The target is a bacterial DUF2513 domain-containing protein.

Target sequence: MKRDMELIRSILKEIEACNDHYGLERAPQIEGHTEGEIAYHMKLLLEAGLIKALVNDYEEVPEFLSINLTWTGQDFLSAAKDESIWQKAKESVLKPGAAFTFDLLVAYLKAKVAEKLGIELP

Starting binder sequence: QSPEEVAQQHYDFLKEHFGDLPEELDEYRRSADEAISKGASHKDLVAIYKGYLSKRKAIAAAKANQ

Here is the predicted structure of the unmutated complex.
């Protein structure tokens, strides 16, 4: 199963929208995506350190509890939520045939945020 | 995944992220262990986990009214 970066952005938005200090009680439902696809991306988000959650392995599809963004997840989403920055990322770093890595995307988003704020980064 | 493994995962997660009420966390652990001794399913353990979070919310609400 391939990474879907639009799905990742949608999942992070749903987690951010939760106003409960203890986070979401289950993985978000997102139109056009299966439960298995969402669970796969939840595992990737845990692995990347963008979210924290309790994971229960019940055989077919893992259950996720107490889902919250990490500091890194908040920073990533604040950049990825900007529609103009995200559109530019899709046209360059995420375009078909690009040698995309998650680290390259993070670096790109940081640079575009800095450019928008008039700040230079290393 | 056995009920004992599930309860241990829940306890470890609560202790790491929501462990600032150690007496309540100890009580949670005793309740989970008792439920396992009585044949609790994984769904029963999830309900006990959520019950602990509800207890924390109630404690926080009571403090906010002080």
């Amino acid at each position: 199963m391939k990474r879907d970066m639009e799905l990742i952005r949608s999942i992070l938005k749903e987690i951010e929208a939760c106003n409960d200090h203890y986070g979401l009680e289950r993985a978000p439902q997102i139109e056009g995506h299966t439960e298995g696809e969402i669970a796969y991306h939840m595992k990737l988000l845990l692995e990347a350190g963008l979210i924290k959650a309790l994971v229960n392995d019940y055989e077919e599809v893992p259950e996720f509890l107490s889902i919250n963004l990490t500091w890194t997840g908040q920073d990533f989403l604040s950049a990825a939520k900007d529609e103009s920055i995200w559109q530019k990322a899709k046209e360059s770093v995420l375009k078909p045939g690009a040698a995309f890595t998650f680290d390259l995307l993070v670096a790109y988003l940081k640079a575009k945020v800095a450019e928008k704020l008039g700040i230079e980064l290393p | 995944q056995s009920p004992e493994e599930v309860a241990q995962q829940h306890y470890d997660f609560l202790k790491e992220h929501f462990g600032d009420l150690p007496e309540e966390l100890d009580e949670y652990r005793r309740s989970a262990d008792e439920a396992i001794s009585k044949g609790a399913s994984h769904k029963d353990l999830v309900a006990i986990y959520k019950g602990y979070l509800s207890k924390r919310k109630a404690i926080a609400a009571a403090k906010a009214n002080q």

All structures and outcomes here come from a prediction model rather than measurement, so real binding may differ.

Binder mutant Gln1Arg/Phe18Trp/Arg56Phe shows a large loss in predicted affinity. In the starting binder, Phe18 and Arg56 both rest against target Tyr22, and Arg56 also hydrogen bonds to it. The new rings may fit poorly there, but the mutant cannot be placed reliably on the target and no single mutation can be blamed.

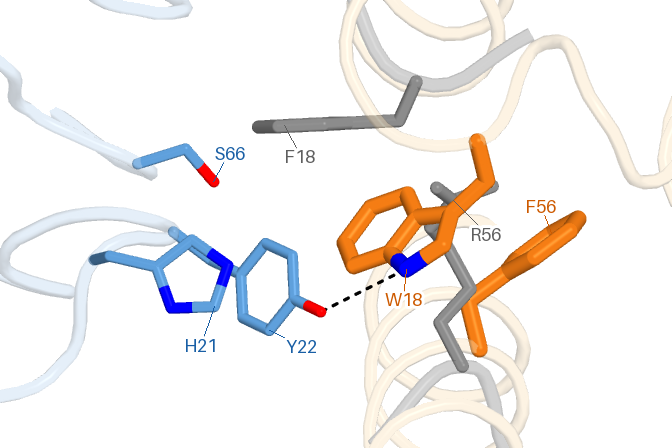
Phe18Trp and Arg56Phe near target His21, Tyr22 and Ser66, with old side chains gray, new ones orange and target residues blue. In every panel, a dashed line is a polar contact in that particular model; the text follows the consensus of the predictions, so the two can differ.

The Lys50Arg mutant is predicted to bind about as tightly as the running best, which remains the starting design. On binder helix 3, Lys50 forms a salt bridge with target Glu25. Arginine instead bridges to target Glu63 and hydrogen bonds to the Glu25 backbone, but it also lies against the positive target Arg26, which may offset those gains.

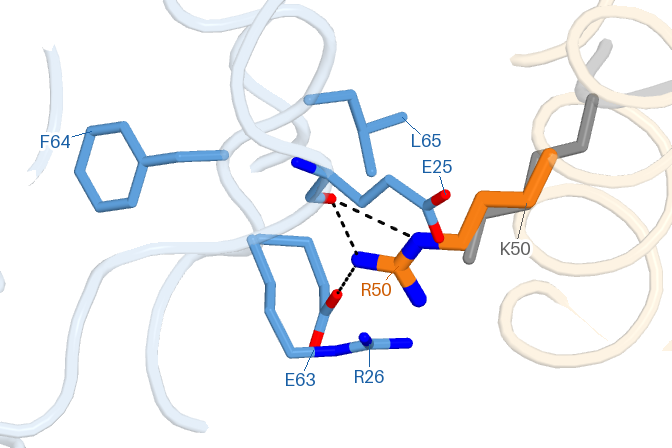
Lys50Arg beside target Glu25, Arg26 and Glu63.

For Pro3Ile/Ala32Leu/Lys50Arg, the predicted strength of binding grows, and this mutant becomes the running best. Binder positions 3 and 32, on helices 1 and 2, make no lasting target contact before or after. Arg50 hydrogen bonds to the backbone of target Glu25 and touches Arg26 and Leu65. Since Lys50Arg alone is neutral, the other mutations may act through the binder's fold, but the contacts do not explain the gain.

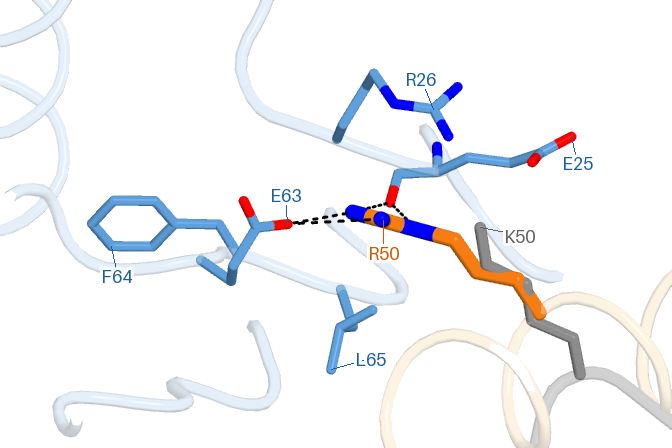
Lys50Arg beside target Glu25, Arg26 and Leu65.

Arg56Phe brings a loss in computed affinity and is not kept. Arginine at this helix 3 position lies against target Tyr22 and hydrogen bonds to it. Phenylalanine has no polar group for that bond and makes no steady contact at all, suggesting that a ring cannot replace a polar partner here.

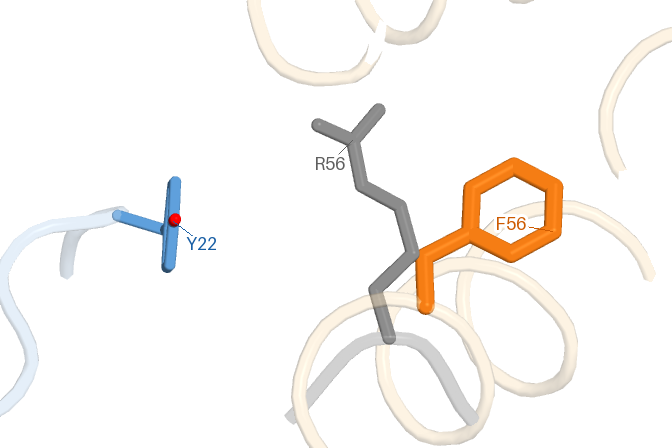
Arg56Phe with target Tyr22.

The Arg56Asn mutant is expected to bind more tightly than the running best, and takes its place. The shorter, neutral amide preserves both the hydrogen bond and the packing with target Tyr22, perhaps with less flexibility to give up. Elsewhere, binder Phe13 and His17 now reach target Lys52, and binder His10 gains a hydrogen bond to the target's own Asn56, while Phe13 leaves target Ser66.

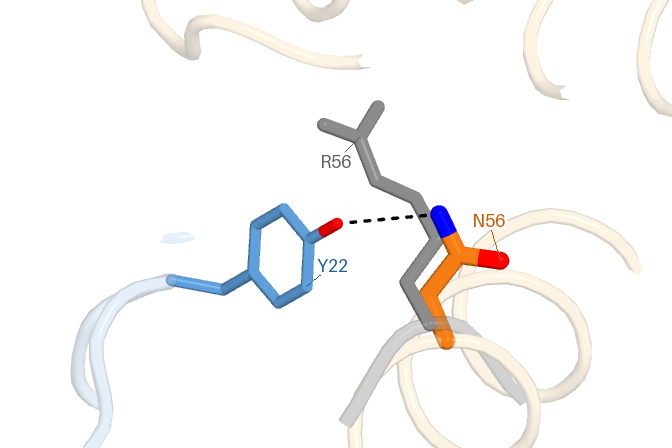
Arg56Asn with target Tyr22.

With Gln1Glu/Phe18Gln/Tyr52Phe, modelled binding weakens sharply. Binder position 1 keeps its hydrogen bond to target Tyr58. Loop residue Phe18 covers target His21, Tyr22 and Ser66, whereas glutamine reaches only Tyr22. Binder Asp20 and position 52 also lose touch with that tyrosine. Thinner coverage of this target loop is a plausible cause, though the mutations are not separated.

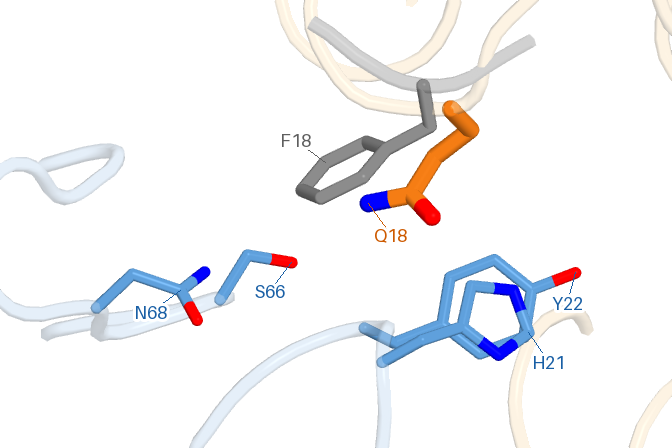
Phe18Gln near target His21, Tyr22 and Ser66.

Phe13Tyr/Asp20Asn/Tyr49Phe gives a large drop in predicted affinity. Each position gives something up: residue 13 its contact with target Lys52, residue 20 its hold on target Tyr22, and residue 49 its hydrogen bond to target Ser66. Any of these could contribute.

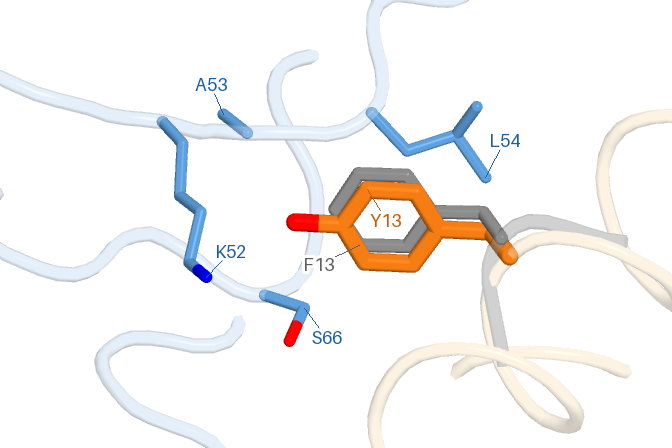
Phe13Tyr near target Lys52, Ala53 and Leu54.

The Val46Ala mutant is computed to bind far less tightly than the running best. From helix 3, valine touches Asn56, Glu63 and Leu65 on the target's strands. Alanine reaches only Leu65, probably leaving a gap where the branched side chain sat.

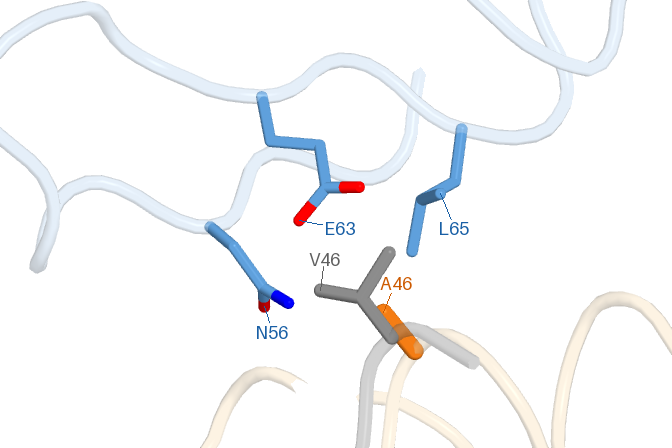
Val46Ala facing target Asn56, Glu63 and Leu65.

For Leu53Trp, the expected strength of binding shrinks. Tryptophan on helix 3 retains leucine's contact with target Tyr22 and adds Ser66. However, binder Phe18 loses that same serine and binder His10 loses its hydrogen bond to target Asn56, so the larger ring may be displacing other parts of the interface.

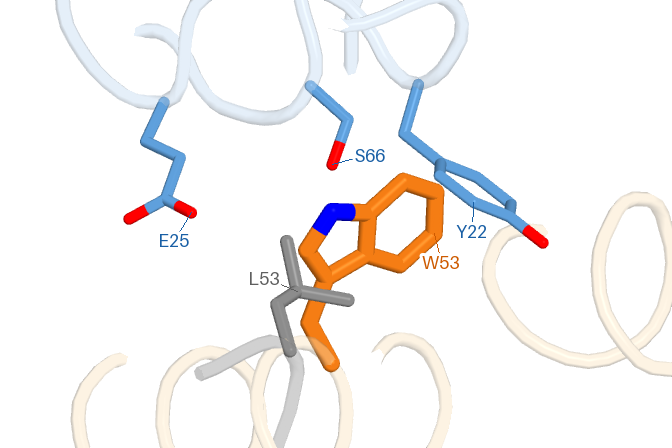
Leu53Trp near target Tyr22, Glu25 and Ser66.

Arg50Ile causes a large loss in modelled affinity. In the running best, Arg50 hydrogen bonds to the backbones of target Glu25 and Phe64, forms a salt bridge with Glu63, and lies against Arg26 and Leu65. Isoleucine only touches Glu25. Short and nonpolar, it cannot supply the polar interactions that this acidic patch appears to prefer.

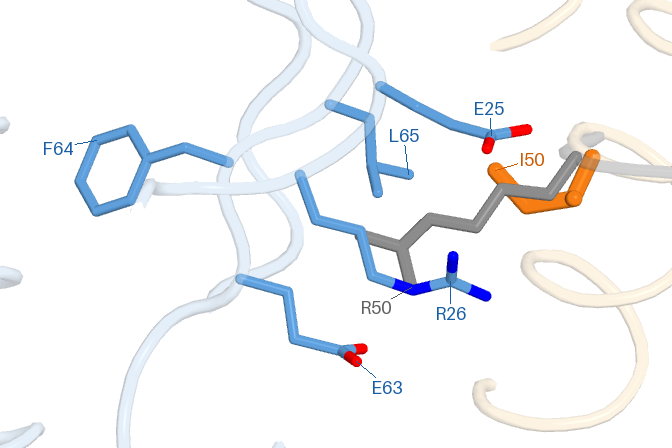
Arg50Ile beside target Glu25, Glu63 and Phe64.

The Phe13Pro mutant is predicted to bind much more weakly than the running best. The phenyl ring on helix 1 spans target Lys52, Ala53 and Leu54, while proline meets only Leu54. Proline also lacks the backbone NH needed for helical hydrogen bonding, so it may distort the helix as well.

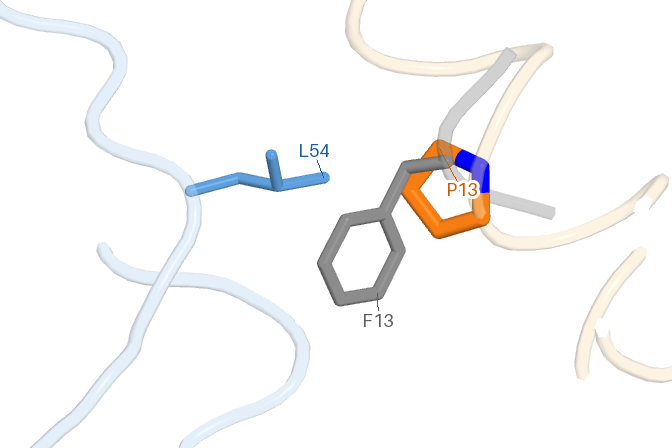
Phe13Pro near target Leu54, with the old binder laid onto the new pose.

With Tyr49Arg, computed binding strength falls steeply. Tyrosine on helix 3 sits against target Leu54, Leu65 and Ser66 and hydrogen bonds to the serine. Arginine keeps only Leu65 of these and forms a salt bridge with target Glu25. The new charge pair apparently cannot make up for a ring suited to the two leucines and a hydroxyl suited to the serine.

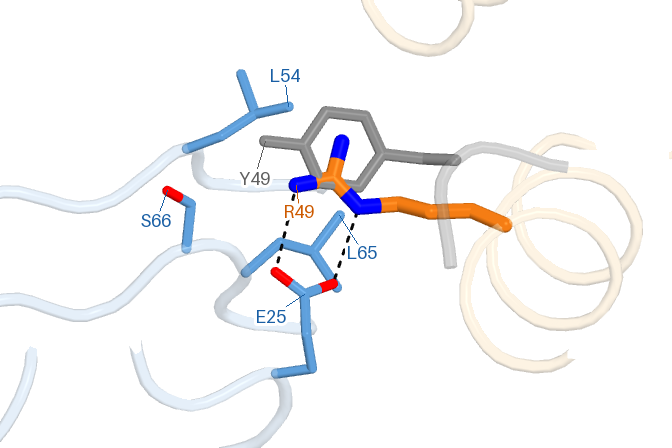
Tyr49Arg among target Glu25, Leu54, Leu65 and Ser66.

Tyr52Trp shows a large loss in expected affinity. This helix 3 tyrosine only grazes target Tyr22, and tryptophan makes no lasting contact, so direct contacts do not explain the size of the effect. Binder Asp20 does let go of target Tyr22, which may mean the extra bulk disturbs the binder's loop.

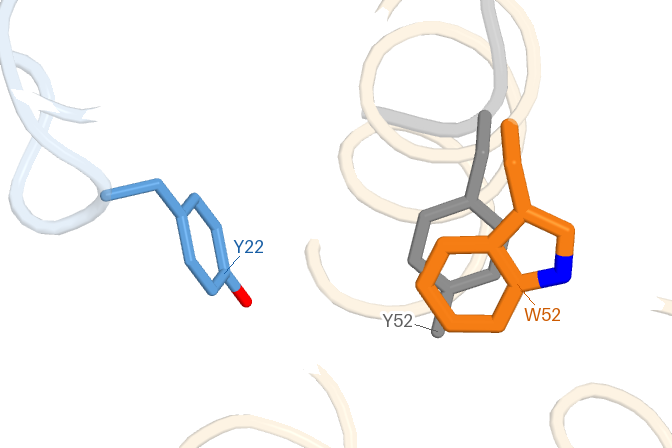
Tyr52Trp with target Tyr22.

The Phe13Ile/Lys43Ala/Val46Phe mutant is modelled as binding far less tightly than the running best. Before the change, Phe13 and Val46 both sit on the target's strands, and Lys43 merely brushes target Glu59. Removing one ring and crowding another into valine's place could spoil the fit, but the mutant's position on the target is too uncertain to tell.

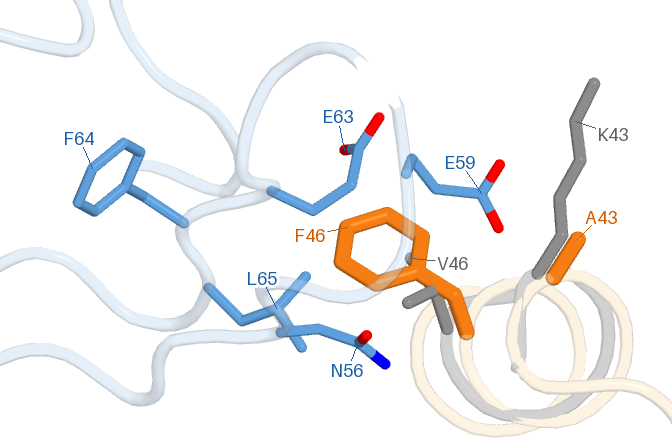
Val46Phe and Lys43Ala laid onto the earlier design's pose, near target Asn56, Glu59, Glu63 and Leu65.

For Phe13Trp/His42Met/Leu53Ser, predicted binding weakens greatly. Trp13 still covers target Lys52, Ala53 and Leu54, and Met42 still meets target Tyr58. Ser53 gives up leucine's packing against target Tyr22 and hydrogen bonds to Glu25 instead. That lost nonpolar contact is a possible cause, although the other two mutations may share in the effect.

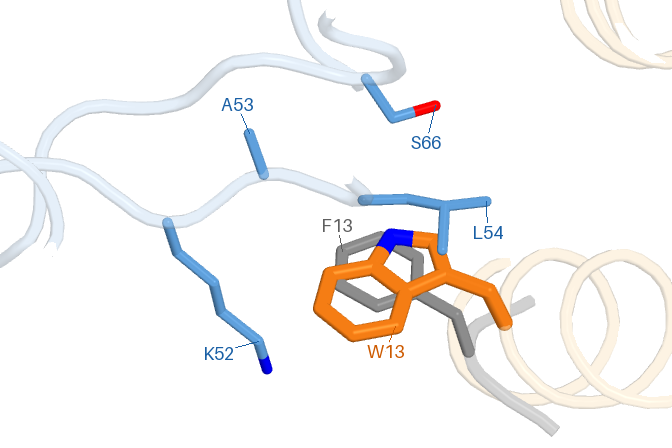
Phe13Trp near target Lys52, Ala53 and Leu54.

Tyr49Phe on its own gives a large drop in computed affinity. The ring still lies against target Leu54, Leu65 and Ser66, but the hydrogen bond to Ser66 is gone, and binder His10, Phe13 and Phe18 also shed contacts. Because only a hydroxyl is removed, this points to its hydrogen bond as an anchor for the interface.

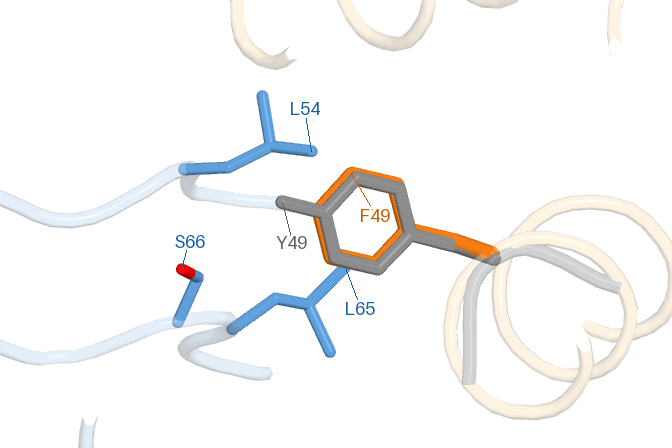
Tyr49Phe facing target Leu54, Leu65 and Ser66.

The Arg50Phe mutant is expected to bind less tightly than the running best. Phenylalanine touches target Glu25 and Leu65 but offers neither arginine's backbone hydrogen bonds nor its salt bridge. Retaining Leu65 may be why it costs less than isoleucine at the same position.

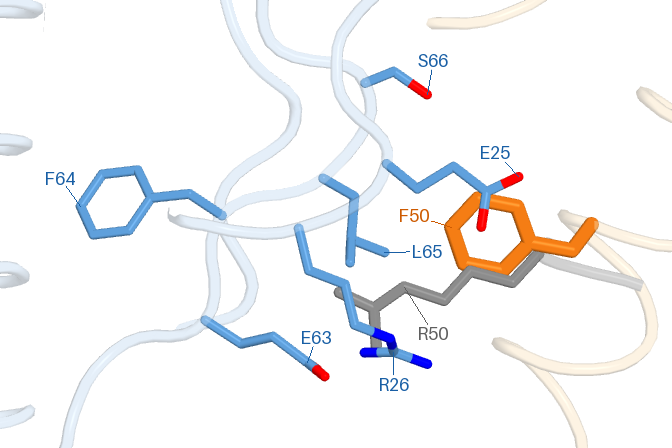
Arg50Phe beside target Glu25, Glu63 and Leu65.

With Phe13Leu/Arg50Asp/Leu53Glu, the modelled strength of binding shrinks drastically, and no dependable bound arrangement emerges. The mutations remove the ring over target Lys52 to Leu54, the positive partner of target Glu63 and a nonpolar neighbor of target Tyr22. Repulsion between the new carboxylates and target Glu25 and Glu63 is plausible, but is not tested separately.

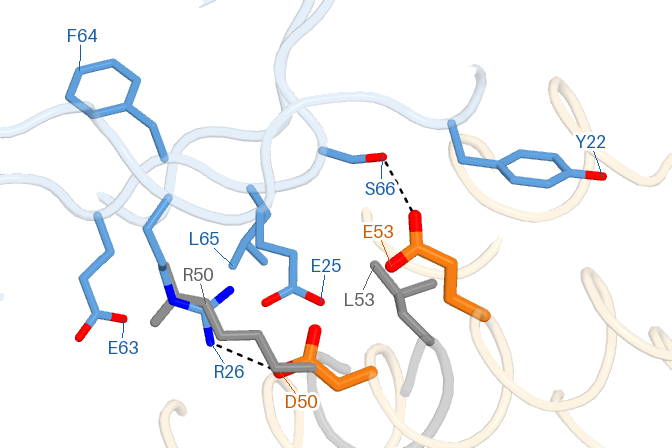
Arg50Asp and Leu53Glu near target Tyr22, Glu25, Arg26 and Glu63.

Val46Ile/Tyr49Phe/Asn56Met brings a large loss in predicted affinity. Its contacts cannot be assigned with confidence, but it enlarges the valine on the target's strands and removes the groups that hydrogen bond to target Ser66 and Tyr22. Tyr49Phe is already very costly alone, so little can be concluded about the other two.

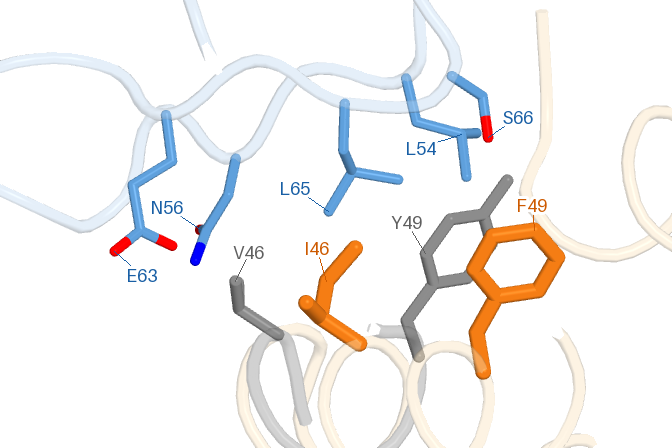
Tyr49Phe and Val46Ile near target Leu54, Asn56, Leu65 and Ser66.

The best design overall carries Pro3Ile/Ala32Leu/Lys50Arg/Arg56Asn. It is predicted to bind far better than the starting binder, with a confidently modelled interface.

Final binder sequence: QSIEEVAQQHYDFLKEHFGDLPEELDEYRRSLDEAISKGASHKDLVAIYRGYLSKNKAIAAAKANQ

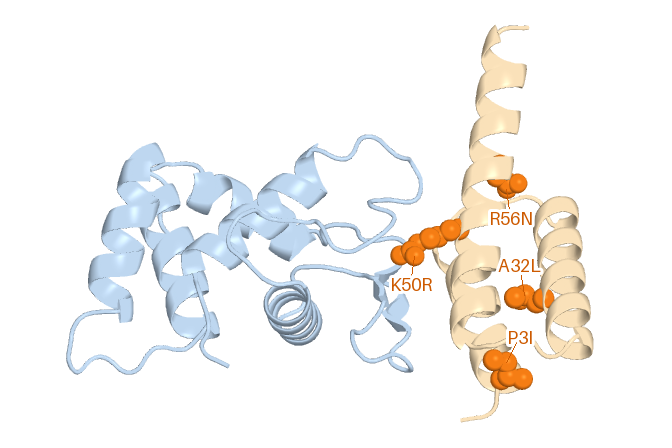
The whole final complex, with the target pale blue, the binder pale orange and side chains that differ from the start as orange spheres.

The predictions favor a binder that covers the target's strands around Leu54 and Leu65 with phenylalanine at position 13, valine at 46 and tyrosine at 49, whose hydroxyl reaches target Ser66. At binder position 50 they favor a long, positive side chain toward target Glu25 and Glu63. Around target Tyr22, the preferred design combines nonpolar packing from binder Phe18 and Leu53 with hydrogen bonds from binder Asp20 and Asn56, where the small amide does better than arginine. The evidence for positions 18 and 20 comes only from combined mutations.

The predictions argue against removing the binder's Tyr49 hydroxyl, shrinking Val46, putting proline at 13, placing nonpolar side chains at 50 or 56, and introducing tryptophan at 52 or 53. More tentatively, they also disfavor acidic residues facing the target's glutamates.